Target, a mobilization protein from Eubacteriales (possibly a single domain of it): MRSKTLGINVRVTPEEKEKLLKNADYCALSLSEYLRRLGLEMNVEATVREKDYRLFRQLKQLRAAIPQLEKDEIIRCIDAILKELR

Starting design, an 80-residue minibinder: SREEEMFRIFQAALRRIRRRRRRSGSIISLLEDMLEALEEADESFRESEISIEMLITVIDEMIEEYEEAVKKEEEEEEEQ

In silico complex, binder last:
Amino acid sequence: MRSKTLGINVRVTPEEKEKLLKNADYCALSLSEYLRRLGLEMNVEATVREKDYRLFRQLKQLRAAIPQLEKDEIIRCIDAILKELR
Amino acid sequence: SREEEMFRIFQAALRRIRRRRRRSGSIISLLEDMLEALEEADESFRESEISIEMLITVIDEMIEEYEEAVKKEEEEEEEQ
């Protein structure tokens, strides 16, 4: 049995759409799921902020590795983190 | 000195992270502010404007700020 069968149309300005998409992405949700959870008064922050947690984990791994890395290796690690999460 | 100036710039970025967290009373995505701080630190370290010790300090402060934000948010959720 399908749990979601109906759609709702919401018209927004271009600026509003960009902000909503950014907010949904921070919660690791599609836009429609983000709006659904907000409208149902569900806690969207409990759905895990994947990019924030990933950055934190990678910073901890880098910090632990720095004593064993040369300058150019440290720079490459940072560049990889930035490339992945931008 | 250049190192002290760059350190003040990094600390300003970290204060923005802290202000963003306080404004909501809950954990909010800190991603953009942390990425900006990391990018600035990487550029300065690459150009030898900051030392490895200063880079480590910036990274440690970002980790501490994020850990505090997560811990505080988890405590508030448990109390509700």

All structures and binding changes below were computed predictions, and none was measured at the bench.

## Variant 1

E36->D/D42->K/I52->A was predicted to strengthen binding, and the variant became the running best. In binder helix 2, D42 had sat close to the like-charged target D79. K42 formed a salt bridge with D79, which binder R46 gave up, and packed against target I75 as well as I78. D36 gained a salt bridge with target R86, while A52 in helix 3 lost most of its contact with target I66. Better charge pairing probably helped, though no substitution was tested alone.

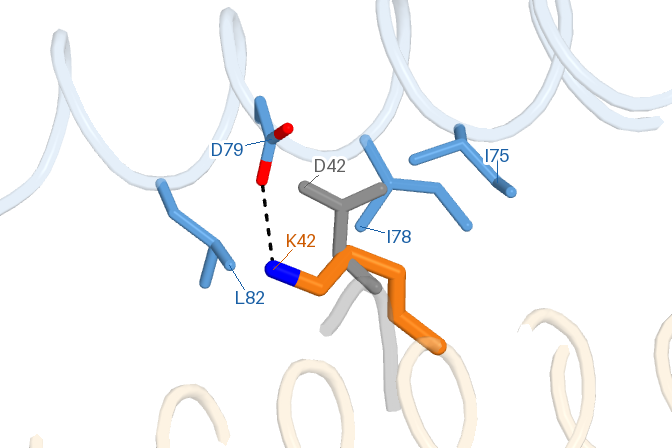
D42->K beside target I75, I78, D79 and L82, with the old side chain gray, the new one orange and target residues blue. Only one of the repeated predictions is pictured each time, with dashes for its possible hydrogen bonds; some don't hold up in repeat predictions, and the text doesn't count them.

## Variant 2

If L38->F were made, binding would probably be compromised, so the leucine stayed. Binder L38, in helix 2, lay against target L59, I78 and L82. Phenylalanine kept these contacts and added target I81, so lost packing was not the explanation. The rigid ring may have fitted this aliphatic patch less comfortably.

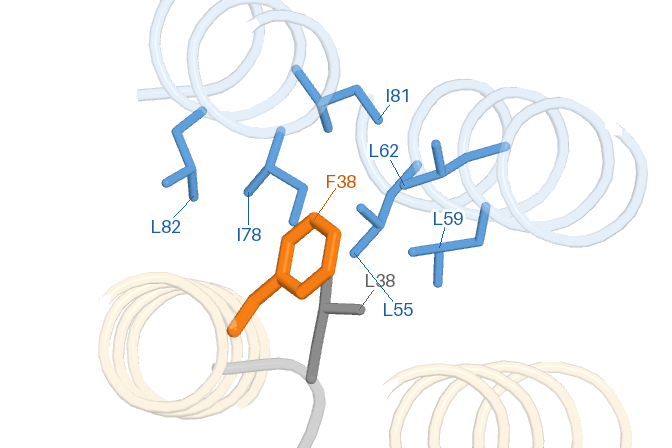
L38->F among target L55, L59, L62, I78, I81 and L82.

## Variant 3

I59->V rendered the binder neither more nor less potent in the prediction, and was not kept. This helix 3 position still touched target L59 and exchanged target L62 for R63. A slightly smaller hydrophobic side chain seemed to serve equally well.

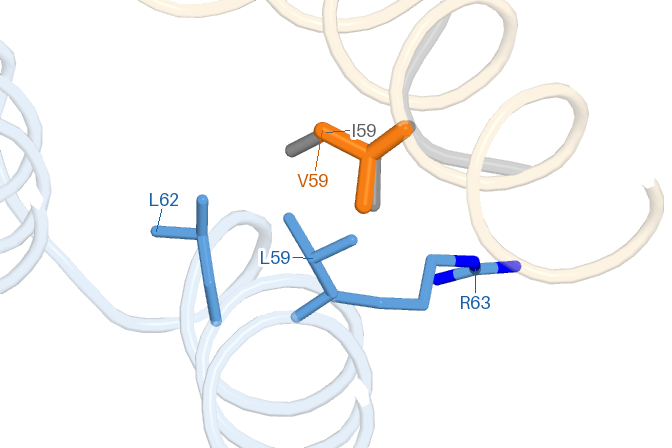
I59->V near target L59, L62 and R63, with the old binder laid onto the new pose.

## Variant 4

For the M34->L/L38->E/Y66->N variant, predicted affinity fell far below the running best, and it was dropped. The complex could not be placed reliably, leaving only the old contacts to go on. Binder M34 had rested on target L55, and binder Y66 on target D52, Y53 and F56. Putting a carboxylate into the hydrophobic site of binder L38 was the likeliest problem, but the three effects could not be separated.

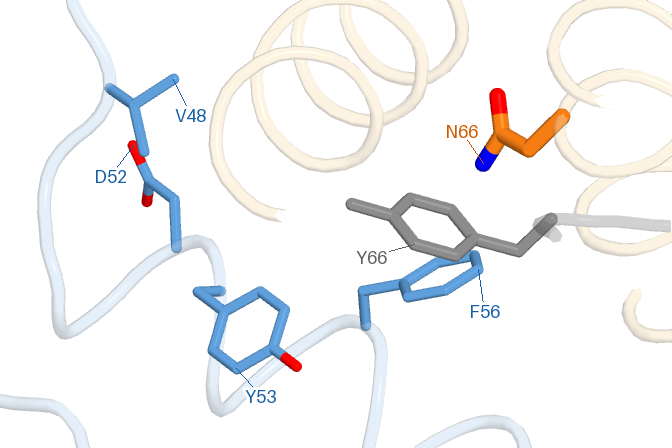
Y66->N with target V48, D52, Y53 and F56.

## Variant 5

In this model, L55->H appeared to leave the binder far worse at binding, and it was discarded. Binder L55, in helix 3, had packed against target I78, and with histidine no dependable arrangement emerged. A polar ring may have suited that nonpolar surface poorly, or disturbed the packing of the binder's own helices.

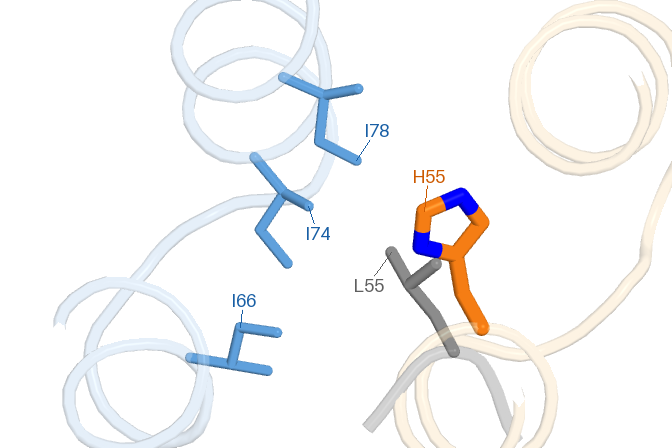
L55->H near target I66, I74 and I78.

## Variant 6

With Y66->S engineered into the binder, the target was expected to find it an essentially unchanged partner, so tyrosine stayed. Serine at this helix 3 position still touched target F56 but lost D52 and Y53. The aromatic ring seemed dispensable in this background, which suggested that losing it had not been the main trouble in variant 4.

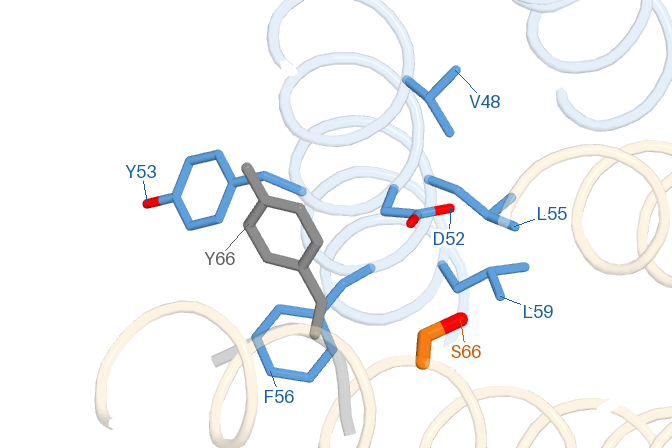
Y66->S beside target D52, Y53, L55 and F56.

## Variant 7

I27->L left predicted binding about the same and was not adopted. Binder I27, in the loop before helix 2, had only grazed target Y26, C27 and D52, and leucine made no lasting contact. There was apparently little to lose here.

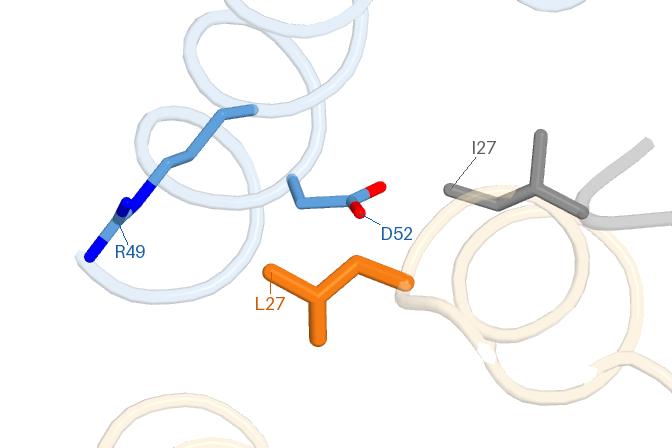
I27->L near target R49 and D52, with the old binder superposed on the new pose.

## Variant 8

If I59->K/E67->W/E73->Y were made, binding would probably be severely compromised, and the running best stood. The prediction settled on no reliable complex. In helix 3, binder I59 had packed against target L59 and L62, binder E67 had lain on target F56, and binder E73 had just brushed target R49. A charge between the target leucines was a plausible cause, although either new aromatic residue could have contributed.

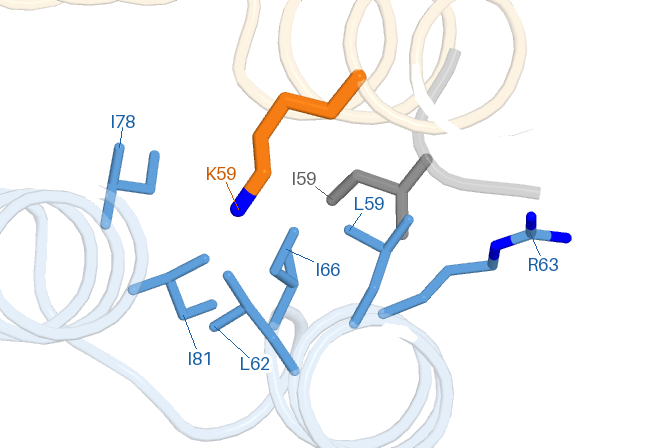
I59->K with target L59, L62, R63, I66, I78 and I81.

## Variant 9

I27->V/L35->A/E67->D rendered the binder less potent in the model and was rejected. Binder L35, in helix 2, had spanned target L55, L82, L85 and R86, with a backbone hydrogen bond to R86. Alanine retained only the packing on L85 and R86. The shorter D67 lost target F56, and V27 made no persistent contact. Thinner packing at position 35 may have mattered most, though this variant did not isolate it.

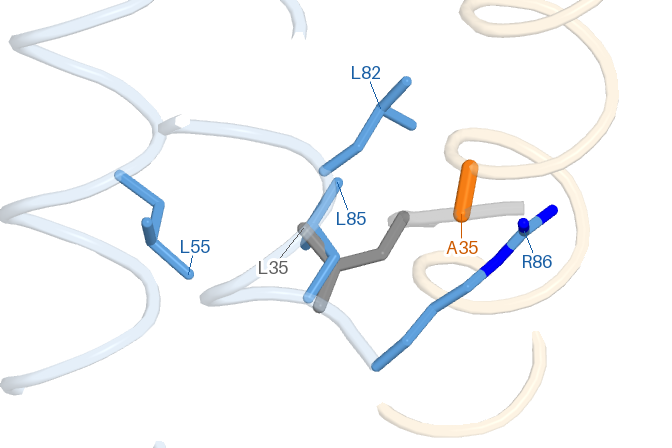
L35->A facing target L55, L82, L85 and R86.

## Variant 10

For the V70->L variant, predicted affinity rose, and it became the running best. Valine in binder helix 3 had made no consistent contact, whereas the longer leucine reached target F56. The pose shifted: binder Y66 gave up target Y53, packed against target L55 and hydrogen-bonded to target D52, and binder L31 gained a backbone hydrogen bond to D52. Covering more of the F56 ring probably helped seat this part of the interface.

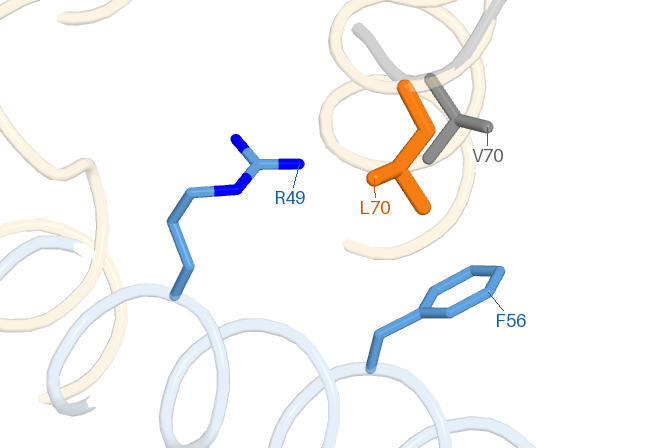
V70->L near target R49 and F56, with the old binder laid onto the new pose.

## Variant 11

In this model, L31->H/I56->E/Y66->K appeared to leave the binder worse at binding, and it was set aside. In helix 2, H31 lost the leucine's contacts with target D52, while gaining target Y26 and a hydrogen bond to the backbone of target L85. In helix 3, E56 and K66 formed salt bridges with target R63 and D52, respectively. The pose moved, however, and binder L55 and M62 came away from target I78 and L59. The new polar pairs apparently did not repay the lost hydrophobic packing.

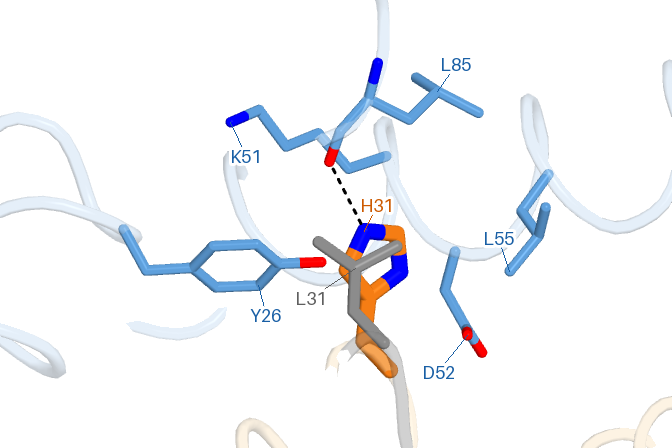
L31->H among target Y26, K51, D52, L55 and L85, with the old binder overlaid on the new pose.

## Variant 12

With L35->V in the binder, the target was expected to find it a far looser partner, so leucine was retained. Valine touched only target L85, losing L55, L82 and R86. The pose shifted, and binder L31 lost target K51, L55 and its hydrogen bond to D52. As with alanine, a shorter side chain seemed unable to span this site. Valine's branching near the helix backbone may have added to the cost.

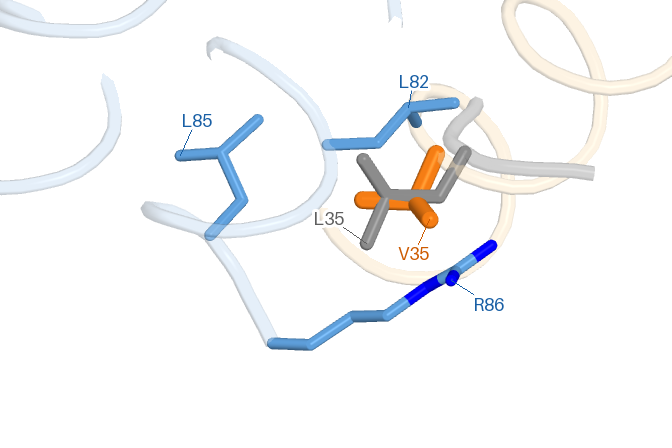
L35->V near target L82, L85 and R86, with the old binder laid onto the new pose.

## Variant 13

R19->D/S29->M/K42->T was predicted to weaken binding and was not carried forward. Binder positions 19, in helix 1, and 29, in the following loop, had no regular target contact before or after. T42 kept target I78 but lost I75 and the salt bridge with D79. That was the most visible explanation, although indirect effects of the other substitutions remained possible.

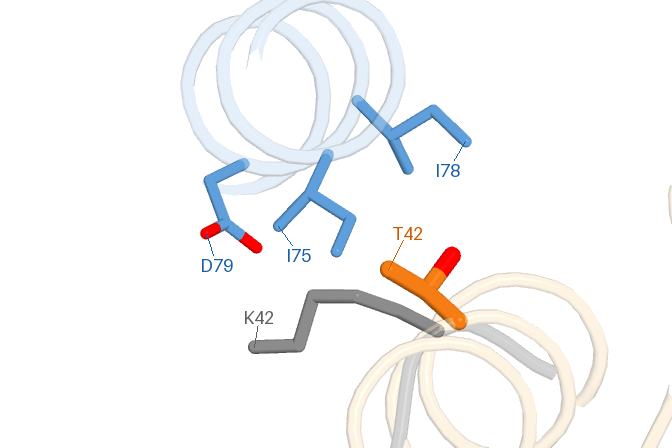
K42->T beside target I75, I78 and D79, with the old binder superposed on the new pose.

## Variant 14

If I63->Y were made, binding would probably be badly compromised, so isoleucine stayed. Binder I63, in helix 3, had nestled among target F56, L59 and K60, but tyrosine touched only F56. The pose shifted, separating binder L31 from target D52 and binder L55 from target I78. The ring was probably too bulky for the space.

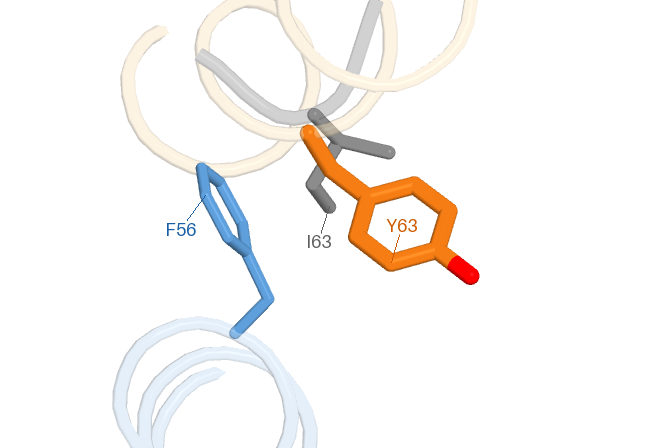
I63->Y next to target F56, with the old binder laid onto the new pose.

## Variant 15

I27->F/I28->R/K42->Q rendered the binder neither more nor less potent by prediction, and the running best was unchanged. Binder loop residues 27 and 28 lost their respective contacts with target L38 and Y34. Q42 kept packing on target I78 and hydrogen-bonded to target D79 and the backbone of I75. These results suggested that the loop contacts were minor, and that a long, neutral hydrogen-bond donor could stand in for lysine.

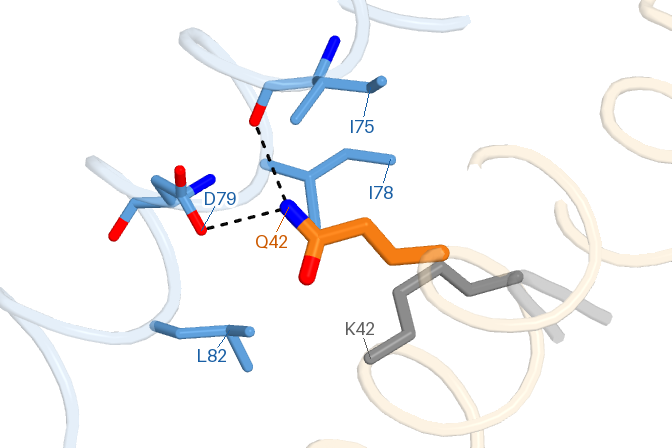
K42->Q with target I75, I78, D79 and L82.

## Variant 16

For the K42->F variant, predicted affinity fell sharply, and lysine was kept. Phenylalanine packed against target I78 and L82 but lost I75 and D79. As the pose shifted, binder L35 also lost target L82. Together with the threonine and glutamine variants, this suggested that position 42 needed a flexible side chain with a polar tip able to pair with D79.

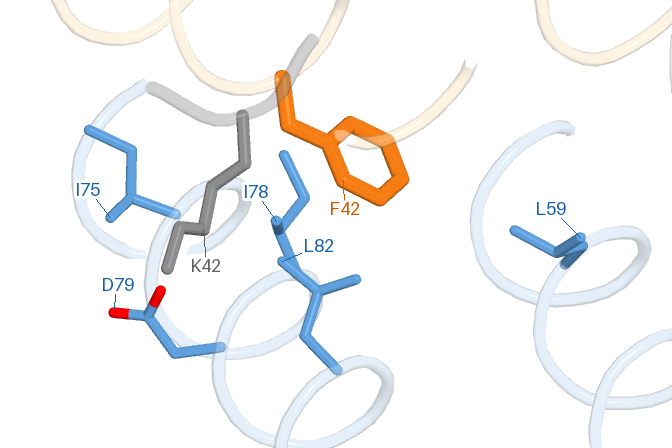
K42->F among target L59, I75, I78, D79 and L82.

## Variant 17

In this model, L38->V/D60->E/E67->I appeared to leave the binder far worse at binding, and it was discarded. The binder adopted a different pose, in which V38 lost target L59 and I78 and only skimmed L82. In helix 3, E60 preserved the salt bridge with target R63 and added contact with target L59, while I67 stayed on target F56. Underfilling the site at position 38 was the likeliest cause, though it was not tested alone.

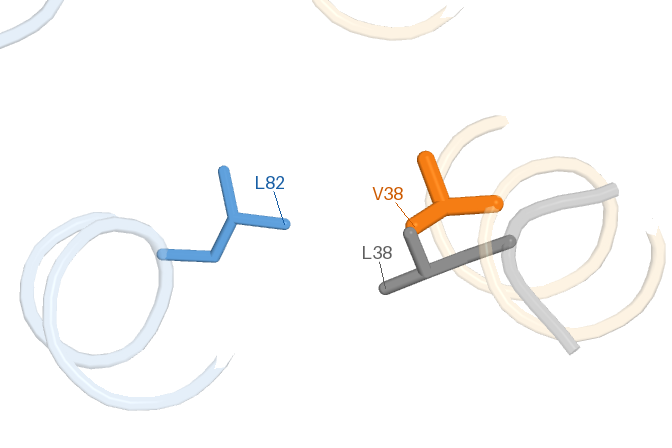
L38->V near target L82, with the old binder overlaid on the new pose.

## The overall best

Variant 10, carrying E36->D/D42->K/I52->A/V70->L, was the best design. It was predicted to bind far better than the starting design, with a confidently modelled interface.

Final sequence: SREEEMFRIFQAALRRIRRRRRRSGSIISLLEDMLDALEEAKESFRESEISAEMLITVIDEMIEEYEEALKKEEEEEEEQ

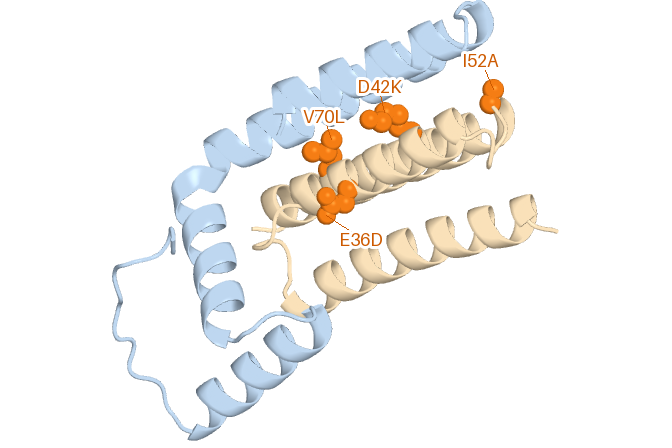
The whole final complex, with the target pale blue, the binder pale orange and side chains that differ from the start as orange spheres.

## What the target wants

The predictions favored closely fitted aliphatic side chains from binder helices 2 and 3 against the target's hydrophobic surface, formed mainly by L55, F56, L59, I78, L82 and L85. Single substitutions supported leucine at binder positions 35, 38 and 55 and isoleucine at 63. They also favored leucine over valine at 70, where it reached target F56. Binder position 59 accepted isoleucine or valine, while loop positions 27 and 28 seemed permissive, as did 66 before L70 was introduced.

Around this core, the predictions favored a long, polar side chain at binder position 42, lysine or probably glutamine, to lie along target I78 and pair with D79. The final model also paired binder D36 and E39 with target R86, and binder D60 with target R63, though their individual value was not established.

The changes to avoid, according to the predictions, were aromatic rings at binder positions 38, 42 and 63, histidine at 55 and shortening at 35. Variants with combined substitutions also argued, less firmly, against charge at 38 or 59, valine at 38, and trading hydrophobic packing for extra salt bridges.